# Paired mutations in a nanobody designed against BCTnown

The target was BCTnown, a bacterial protein, and the sequence used may represent a single domain of it. The site combined a β-strand with neighboring helices, presenting a hydrophobic patch bordered by charged side chains. All structures and outcomes below were computed by a structure prediction model, and real binding may differ.

Target sequence: MKYLSDFTQEKQTALFKETGAFFAFSQQQFEESKVEGVDYVSLVAGLVVPKENAKRLIEELEKINIEGVNNDLDEHGKKAIIRRELFNHECFYTGDISDCVDKLASYKITEEEIQAHYEYILKTEDVD

Starting nanobody, numbered sequentially rather than by an antibody scheme: QVQLVESGGGVVQTGDSLMLSCTVSGHISIYDMLGWFRQTPRKQREFVAAITVVGNSKIYGNSVKGRFTVSRDNAKNMVYLRMNSLKPEDTAVYFCAVADLITPLGDRAESVKYWGQGTQVTVSS

Predicted complex (target, then binder):
Amino acid sequence: MKYLSDFTQEKQTALFKETGAFFAFSQQQFEESKVEGVDYVSLVAGLVVPKENAKRLIEELEKINIEGVNNDLDEHGKKAIIRRELFNHECFYTGDISDCVDKLASYKITEEEIQAHYEYILKTEDVD
Amino acid sequence: QVQLVESGGGVVQTGDSLMLSCTVSGHISIYDMLGWFRQTPRKQREFVAAITVVGNSKIYGNSVKGRFTVSRDNAKNMVYLRMNSLKPEDTAVYFCAVADLITPLGDRAESVKYWGQGTQVTVSS
Repeated sequence: MKYLSDFTQEKQTALFKETGAFFAFSQQQFEESKVEGVDYVSLVAGLVVPKENAKRLIEELEKINIEGVNNDLDEHGKKAIIRRELFNHECFYTGDISDCVDKLASYKITEEEIQAHYEYILKTEDVD
Repeated sequence: QVQLVESGGGVVQTGDSLMLSCTVSGHISIYDMLGWFRQTPRKQREFVAAITVVGNSKIYGNSVKGRFTVSRDNAKNMVYLRMNSLKPEDTAVYFCAVADLITPLGDRAESVKYWGQGTQVTVSS
């Protein structure tokens, strides 16, 4: 079963290469990776990009994510995705669905839908 | 125009937990971050936490990592700050903020476009 990253990873990698985006977590990493004469801006979590490409990077990332979510829903369906994320976030071990709720917000899958399927799986499967 | 209204502040004791809420009204774009700053009377506003509109990536200031959690509820247009293991040095006015995701290499406070009015958090010894 695929994860969201399986629908988005190739396009995201190509986009970073095309826009000149890269991660730098220190001044040394930035200096080693930068292109001289290029004016960079910061986004988040160490992500930097040439200023001229920043809005394009943000726009294309949003499009890639939306397309990836739609492709995931088309291939797997809502219930299978909920089950996948409940196990991926160890929700049956912790008894806490909040990470799954966060993850599936972009799928427009509500907390109520997740809770209902969580309870269904608890009653119908051995979730050790 | 964006309006930000904080709630949930108050007086608590060292070690307590508290959750701040921020109601966000108006247009928020994929170029924005939503987050929290705090200020004591004699210091510049300190970055606390933010979450991006695109991708919901979370960022924390060093002084709060591991203790505070930022989150969003897009359906309710809310931003939250859950504060655990509170210390007296966490005493401050906490501001909800909307900032540009695109920042010059530098201080995130300068990218803030909209500030809330602030809510007081006081942590007693």

Initially, the binder's CDR1 lay against the target helix carrying Ile58, CDR2 reached from that helix to target Val44 and Asp102, and CDR3 met the strand around target Ser42. Each mutant was made from, and compared with, the best design so far, called the template. All mutations were in the binder.

## 1. T52I and T103S

For the T52I/T103S mutant, predicted binding strength fell. In the template, Thr52 of CDR2 rested against target Val44, while Thr103 of CDR3 hydrogen-bonded to the backbone of target Ser42 through both its backbone and side chain. The mutant could not be placed reliably, leaving the decline unexplained.

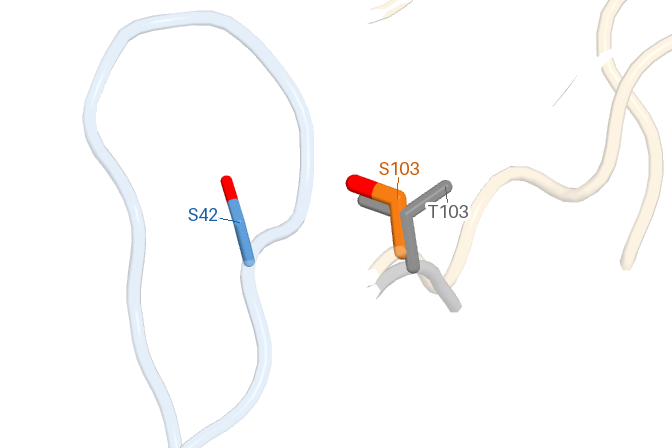
T103S beside target Ser42, with the old side chain gray, the new one orange and target residues blue. Dashes in these pictures mark polar contacts in a single prediction; only those that persist from model to model count as bonds in the text.

## 2. Y31Q and L105F

The Y31Q/L105F mutant was predicted to bind far less tightly than the template. Tyr31 of CDR1 had covered target Lys55, Ile58 and Glu59 and hydrogen-bonded to Glu59, while Leu105 of CDR3 had touched target Phe30 and Ser42. No dependable binding mode emerged. Glutamine may have lacked the ring's broad surface, or phenylalanine may have been too bulky.

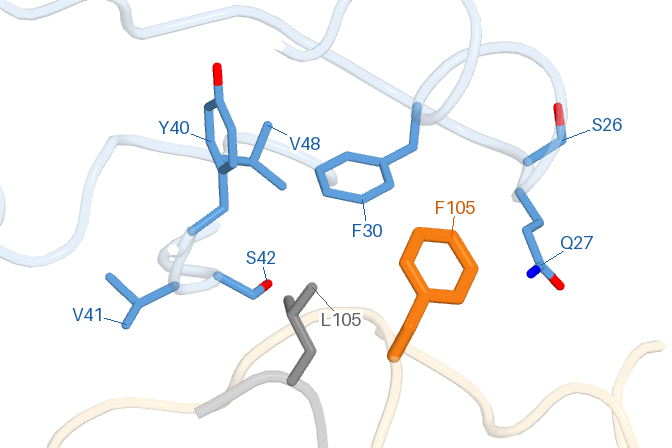
L105F near target Phe30, Tyr40 and Ser42.

## 3. S57L and I102M

Applied to the template, S57L and I102M strongly disfavored predicted binding. Ser57 of CDR2 had only grazed target Val44, whereas Ile102 of CDR3 had nestled among target Val41, Leu43, Ala54, Lys55 and Ile58. The mutant's position was uncertain. Flexible methionine may have filled this hollow less well than branched isoleucine.

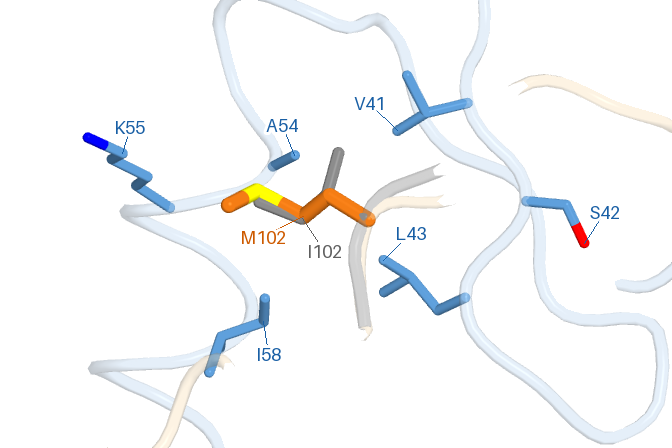
I102M among target Val41, Leu43, Ala54, Lys55 and Ile58.

## 4. V54P and L101I

When V54P and L101I were introduced, modelled binding declined. Val54 of CDR2 had leaned on target Ile58 and Glu62, which proline scarcely reached. In CDR3, Leu101 had spanned target Leu43, Val44 and Ile58, but isoleucine retained only Val44. Both mutations thus reduced contact around target Ile58, a plausible cause of the decline.

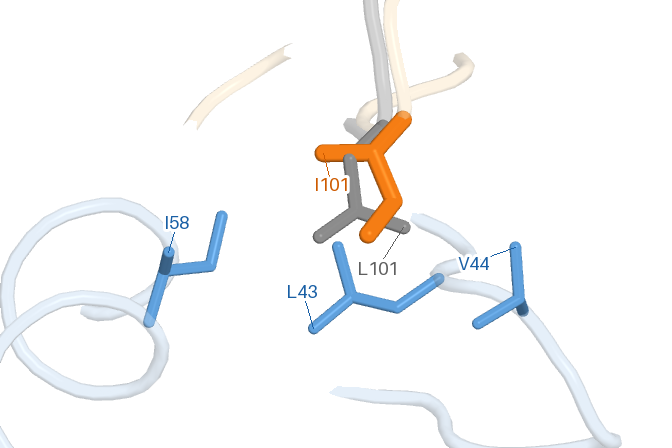
L101I with target Leu43, Val44 and Ile58.

## 5. I30W and L101W

For the I30W/L101W mutant, expected binding strength dropped sharply. Ile30 of CDR1 had lain against target Ile58 and Glu59, and Leu101 had occupied the adjoining hydrophobic patch. The model found no convincing arrangement, possibly because one or both tryptophans exceeded the space available.

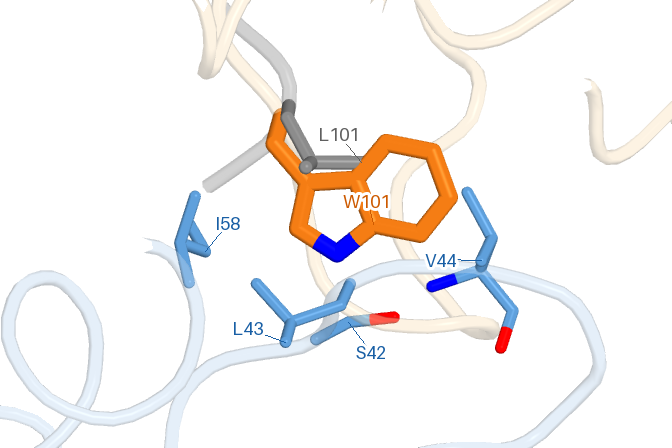
L101W, overlaid on the template's pose, near target Leu43, Val44 and Ile58.

## 6. T52S and T103A

The T52S/T103A mutant was predicted to bind about as tightly as the template, which was retained. Ser52 lost steady contact with target Val44, but binder Ser57 settled against that residue, perhaps compensating. Ala103 gave up the side-chain hydrogen bond to target Ser42 and kept the one between backbones, suggesting that the threonine hydroxyl was dispensable.

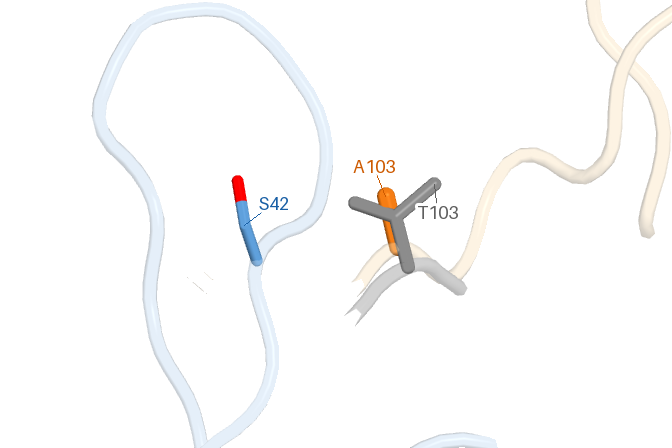
T103A beside target Ser42.

## 7. Y31Q and V54H

Together, Y31Q and V54H heavily disfavored modelled binding. Tyr31 and Val54 had both contacted target Ile58, and the mutant's placement was unreliable. Setting more polar side chains against this hydrophobic part of the helix may have been costly.

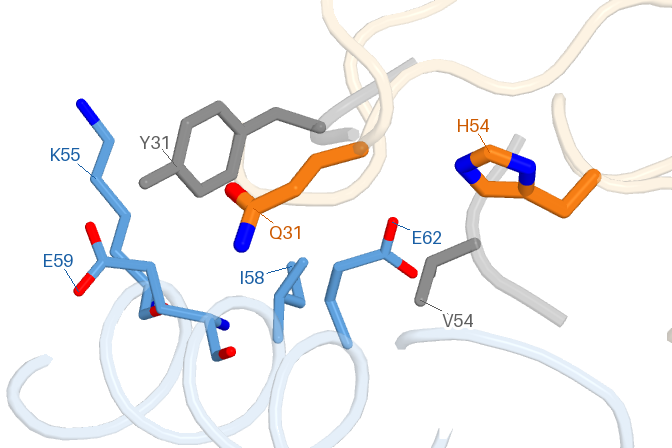
Y31Q and V54H, overlaid on the template's pose, near target Lys55, Ile58, Glu59 and Glu62.

## 8. I30V and I102F

With I30V and I102F in the template, predicted binding deteriorated greatly, and no trustworthy complex was obtained. Valine shortened a side chain that had reached target Ile58 and Glu59, while phenylalanine enlarged the one between target Val41 and Ala54. As with methionine, the result was consistent with a hollow selective for shape as well as hydrophobicity.

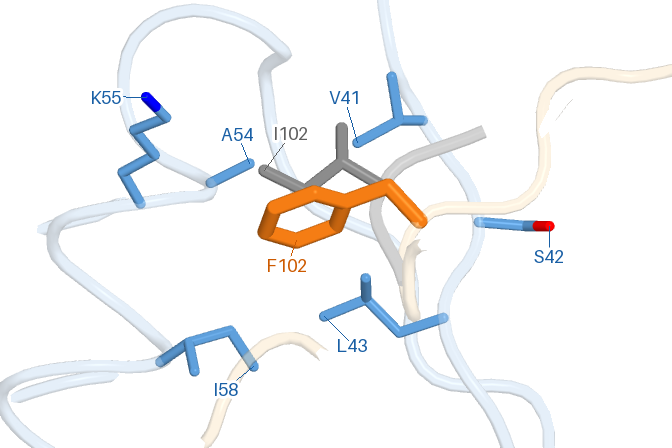
I102F among target Val41, Leu43, Ala54 and Ile58.

## 9. Y31L and L101F

For the Y31L/L101F mutant, computed binding strength fell steeply. Leucine could not supply Tyr31's hydrogen bond to target Glu59, and phenylalanine brought a rigid ring to the spot where Leu101 had met target Leu43, Val44 and Ile58. Either could have mattered, but the docking was too uncertain to tell.

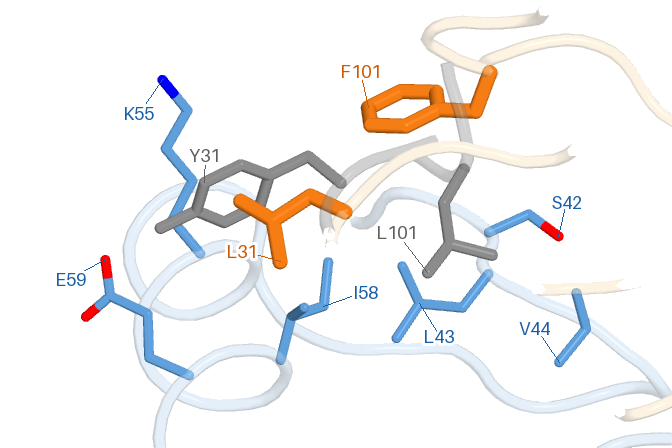
L101F and Y31L, overlaid on the template's pose, near target Leu43, Val44, Ile58 and Glu59.

## 10. G55M and T103S

The G55M/T103S mutant was predicted to bind more tightly and became the template. Gly55 of CDR2 had made no lasting contact, whereas methionine extended to target Leu61 and Asn65. Ser103 kept only the backbone-to-backbone bond with target Ser42, and binder Leu105 gained contact with target Tyr40. Additional buried surface on the helix was a plausible explanation, although G55M was not tested alone.

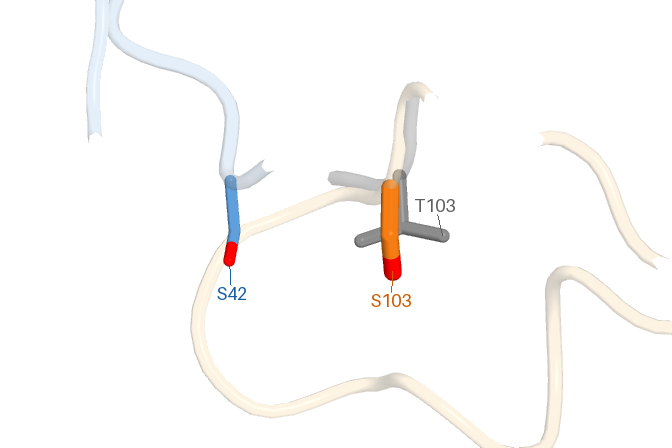
T103S next to target Ser42.

## 11. Y31I and M55L

Applied to the new template, Y31I and M55L strongly disfavored predicted binding. Isoleucine removed the ring and hydroxyl that had engaged target Glu59, and leucine replaced the longer methionine that had reached target Leu61 and Asn65. Without a credible model of the complex, their effects could not be distinguished.

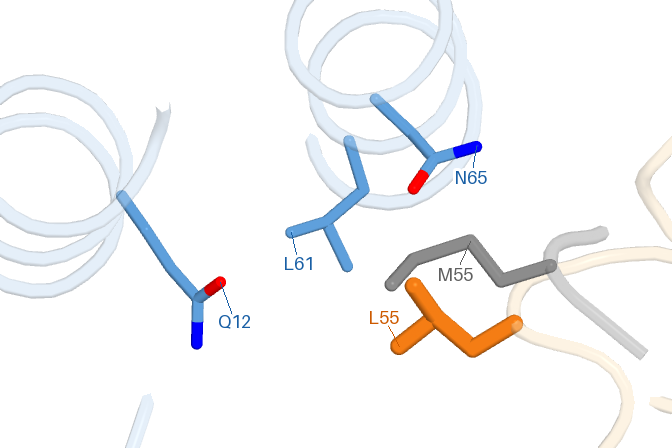
M55L near target Gln12, Leu61 and Asn65.

## 12. Y31H and P104M

When Y31H and P104M were introduced, expected binding declined markedly, with no well-defined orientation. Histidine offered the target helix a smaller, more polar ring than tyrosine. Pro104 of CDR3 had no persistent target contact, but its rigidity may have shaped the loop.

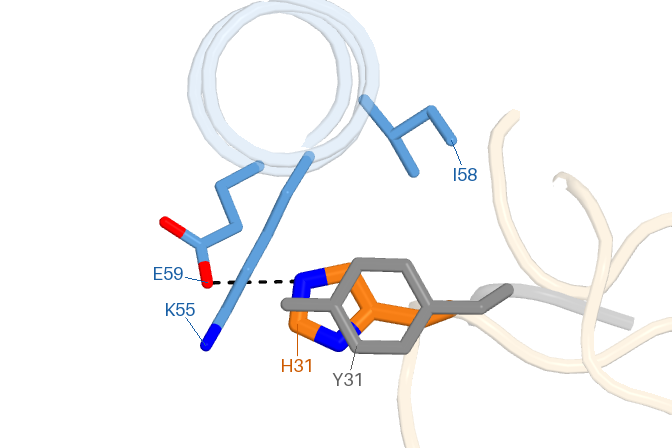
Y31H facing target Lys55, Ile58 and Glu59.

## 13. Y31D and S103G

For the Y31D/S103G mutant, predicted binding strength shrank greatly, and the binder's location was unresolved. Aspartate would bring a negative charge near target Glu59, where tyrosine had formed a hydrogen bond. Glycine could in principle keep Ser103's backbone bond to target Ser42, but may have loosened CDR3.

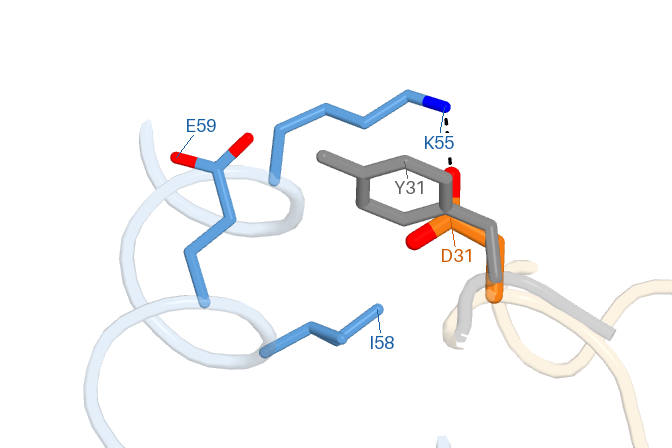
Y31D facing target Lys55, Ile58 and Glu59.

## 14. T52L and K58Y

The T52L/K58Y mutant was expected to bind much less tightly than the template. Leu52 maintained contact with target Val44. In CDR2, Lys58's salt bridge to target Asp102 gave way to hydrogen bonds from binder Tyr58 and Asn56 to that residue's backbone. Binder Met55 also lost target Asn65, and binder Ile102 lost target Leu43. The new bonds apparently did not offset the lost charge pair and packing.

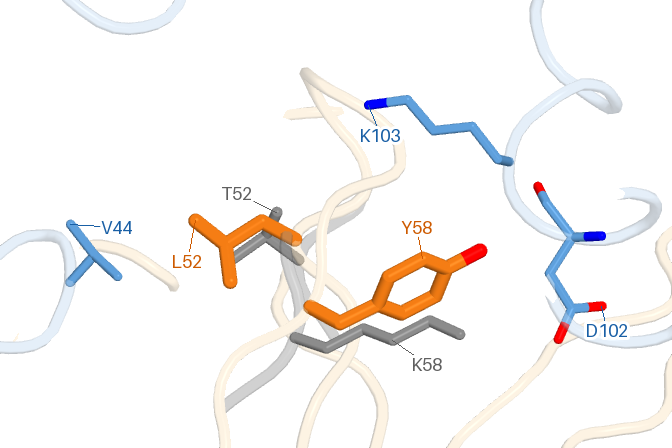
K58Y and T52L with target Val44, Asp102 and Lys103.

## 15. Y31L and V54F

In combination, Y31L and V54F greatly disfavored computed binding. Leu31 still touched target Lys55 and Ile58 but no longer engaged Glu59, while Phe54 kept target Ile58 and exchanged Glu62 for Leu61. Binder Ser57 gained target Val44, but binder Ile30, Met55 and Ile102 lost target Glu59, Asn65 and Leu43, respectively. These scattered losses suggested a poorer fit across the site.

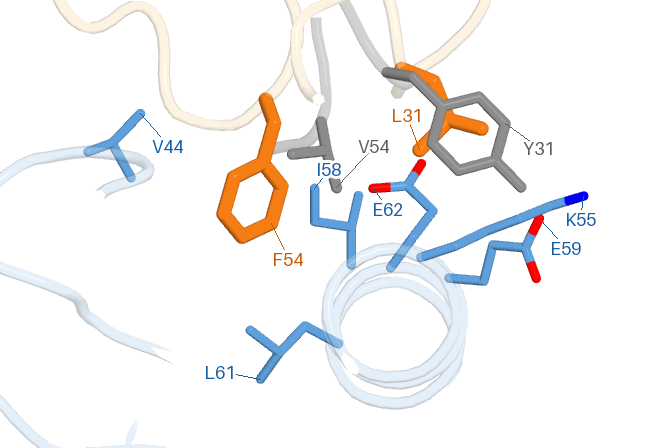
Y31L and V54F along target Lys55, Ile58, Glu59, Leu61 and Glu62.

## 16. T52I and S103K

When T52I and S103K were introduced, predicted binding improved, and this mutant became the template. Ile52 preserved the contact with target Val44. Lys103 kept the backbone bond to target Ser42 and added a hydrogen bond to the backbone of target Leu43. Binder Asn56 formed hydrogen bonds to the backbone and side chain of target Asp102, which framework Ser71 also touched.

These gains apparently outweighed binder Met55 losing target Asn65 and binder Leu105 losing target Val41 and Ser42. T52I had also appeared in the less favorable mutant 1, so its effect may have depended on context.

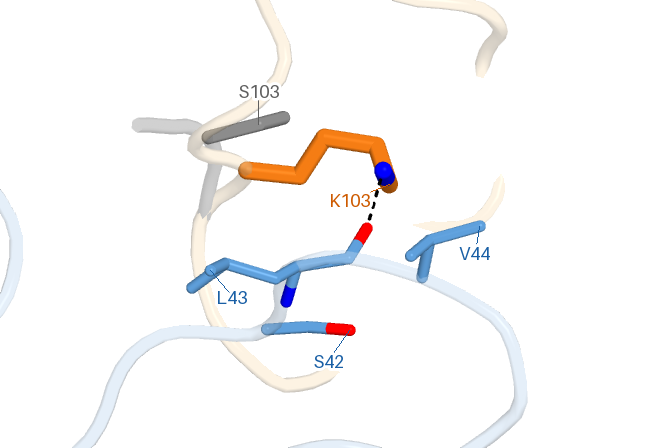
S103K beside target Ser42, Leu43 and Val44.

## 17. N56D and I59L

For the N56D/I59L mutant, modelled binding strength fell sharply. In CDR2, Leu59 contacted target Val44 as isoleucine had. Asp56, however, lost the hydrogen bonds to target Asp102 and only brushed target Ser106, plausibly through repulsion between the aspartates. Binder Lys103 lost its bond to target Leu43. Target Glu111 lost both a salt bridge with framework Lys76 and its proximity to the like-charged framework Asp73.

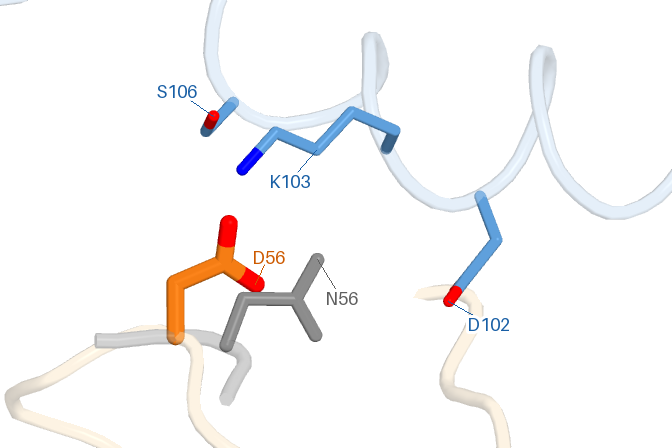
N56D near target Asp102, Lys103 and Ser106.

## The best design and the target's preferences

Mutant 16 was the best overall, carrying T52I, G55M and T103K relative to the start. It was predicted to bind far better than the starting nanobody, with a confidently modelled interface.

Final sequence: QVQLVESGGGVVQTGDSLMLSCTVSGHISIYDMLGWFRQTPRKQREFVAAIIVVMNSKIYGNSVKGRFTVSRDNAKNMVYLRMNSLKPEDTAVYFCAVADLIKPLGDRAESVKYWGQGTQVTVSS

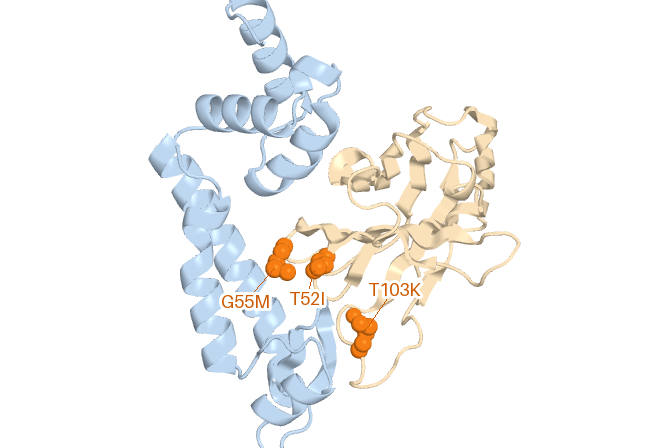
The final complex, with the target pale blue, the binder pale orange and side chains differing from the start as orange spheres.

The predictions favored aliphatic side chains over the hydrophobic patch: binder Leu101 and Ile102 between the strand and helix, Ile30 and Val54 against target Ile58, Ile52 and Ile59 at target Val44, and Met55 reaching target Leu61. Binder Leu105 covered target Phe30 and Tyr40. Tyrosine was preferred at binder position 31, where it combined broad packing with a hydrogen bond to target Glu59. Position 103 paired with target Ser42 through its backbone and accepted several side chains, with lysine adding a bond to target Leu43.

The acidic border was best matched by hydrogen-bond donors and positive charges: binder Asn56 and Lys58 at target Asp102, framework Lys76 at target Glu111, and framework Arg82 at target Asp96 and Asp99.

The predictions argued against replacing binder Tyr31 or Lys58, placing aromatic rings at binder positions 30, 54, 101 or 102, and introducing aspartate opposite target Glu59 or Asp102. Because every mutant carried a pair of mutations, these single-position preferences remained inferences.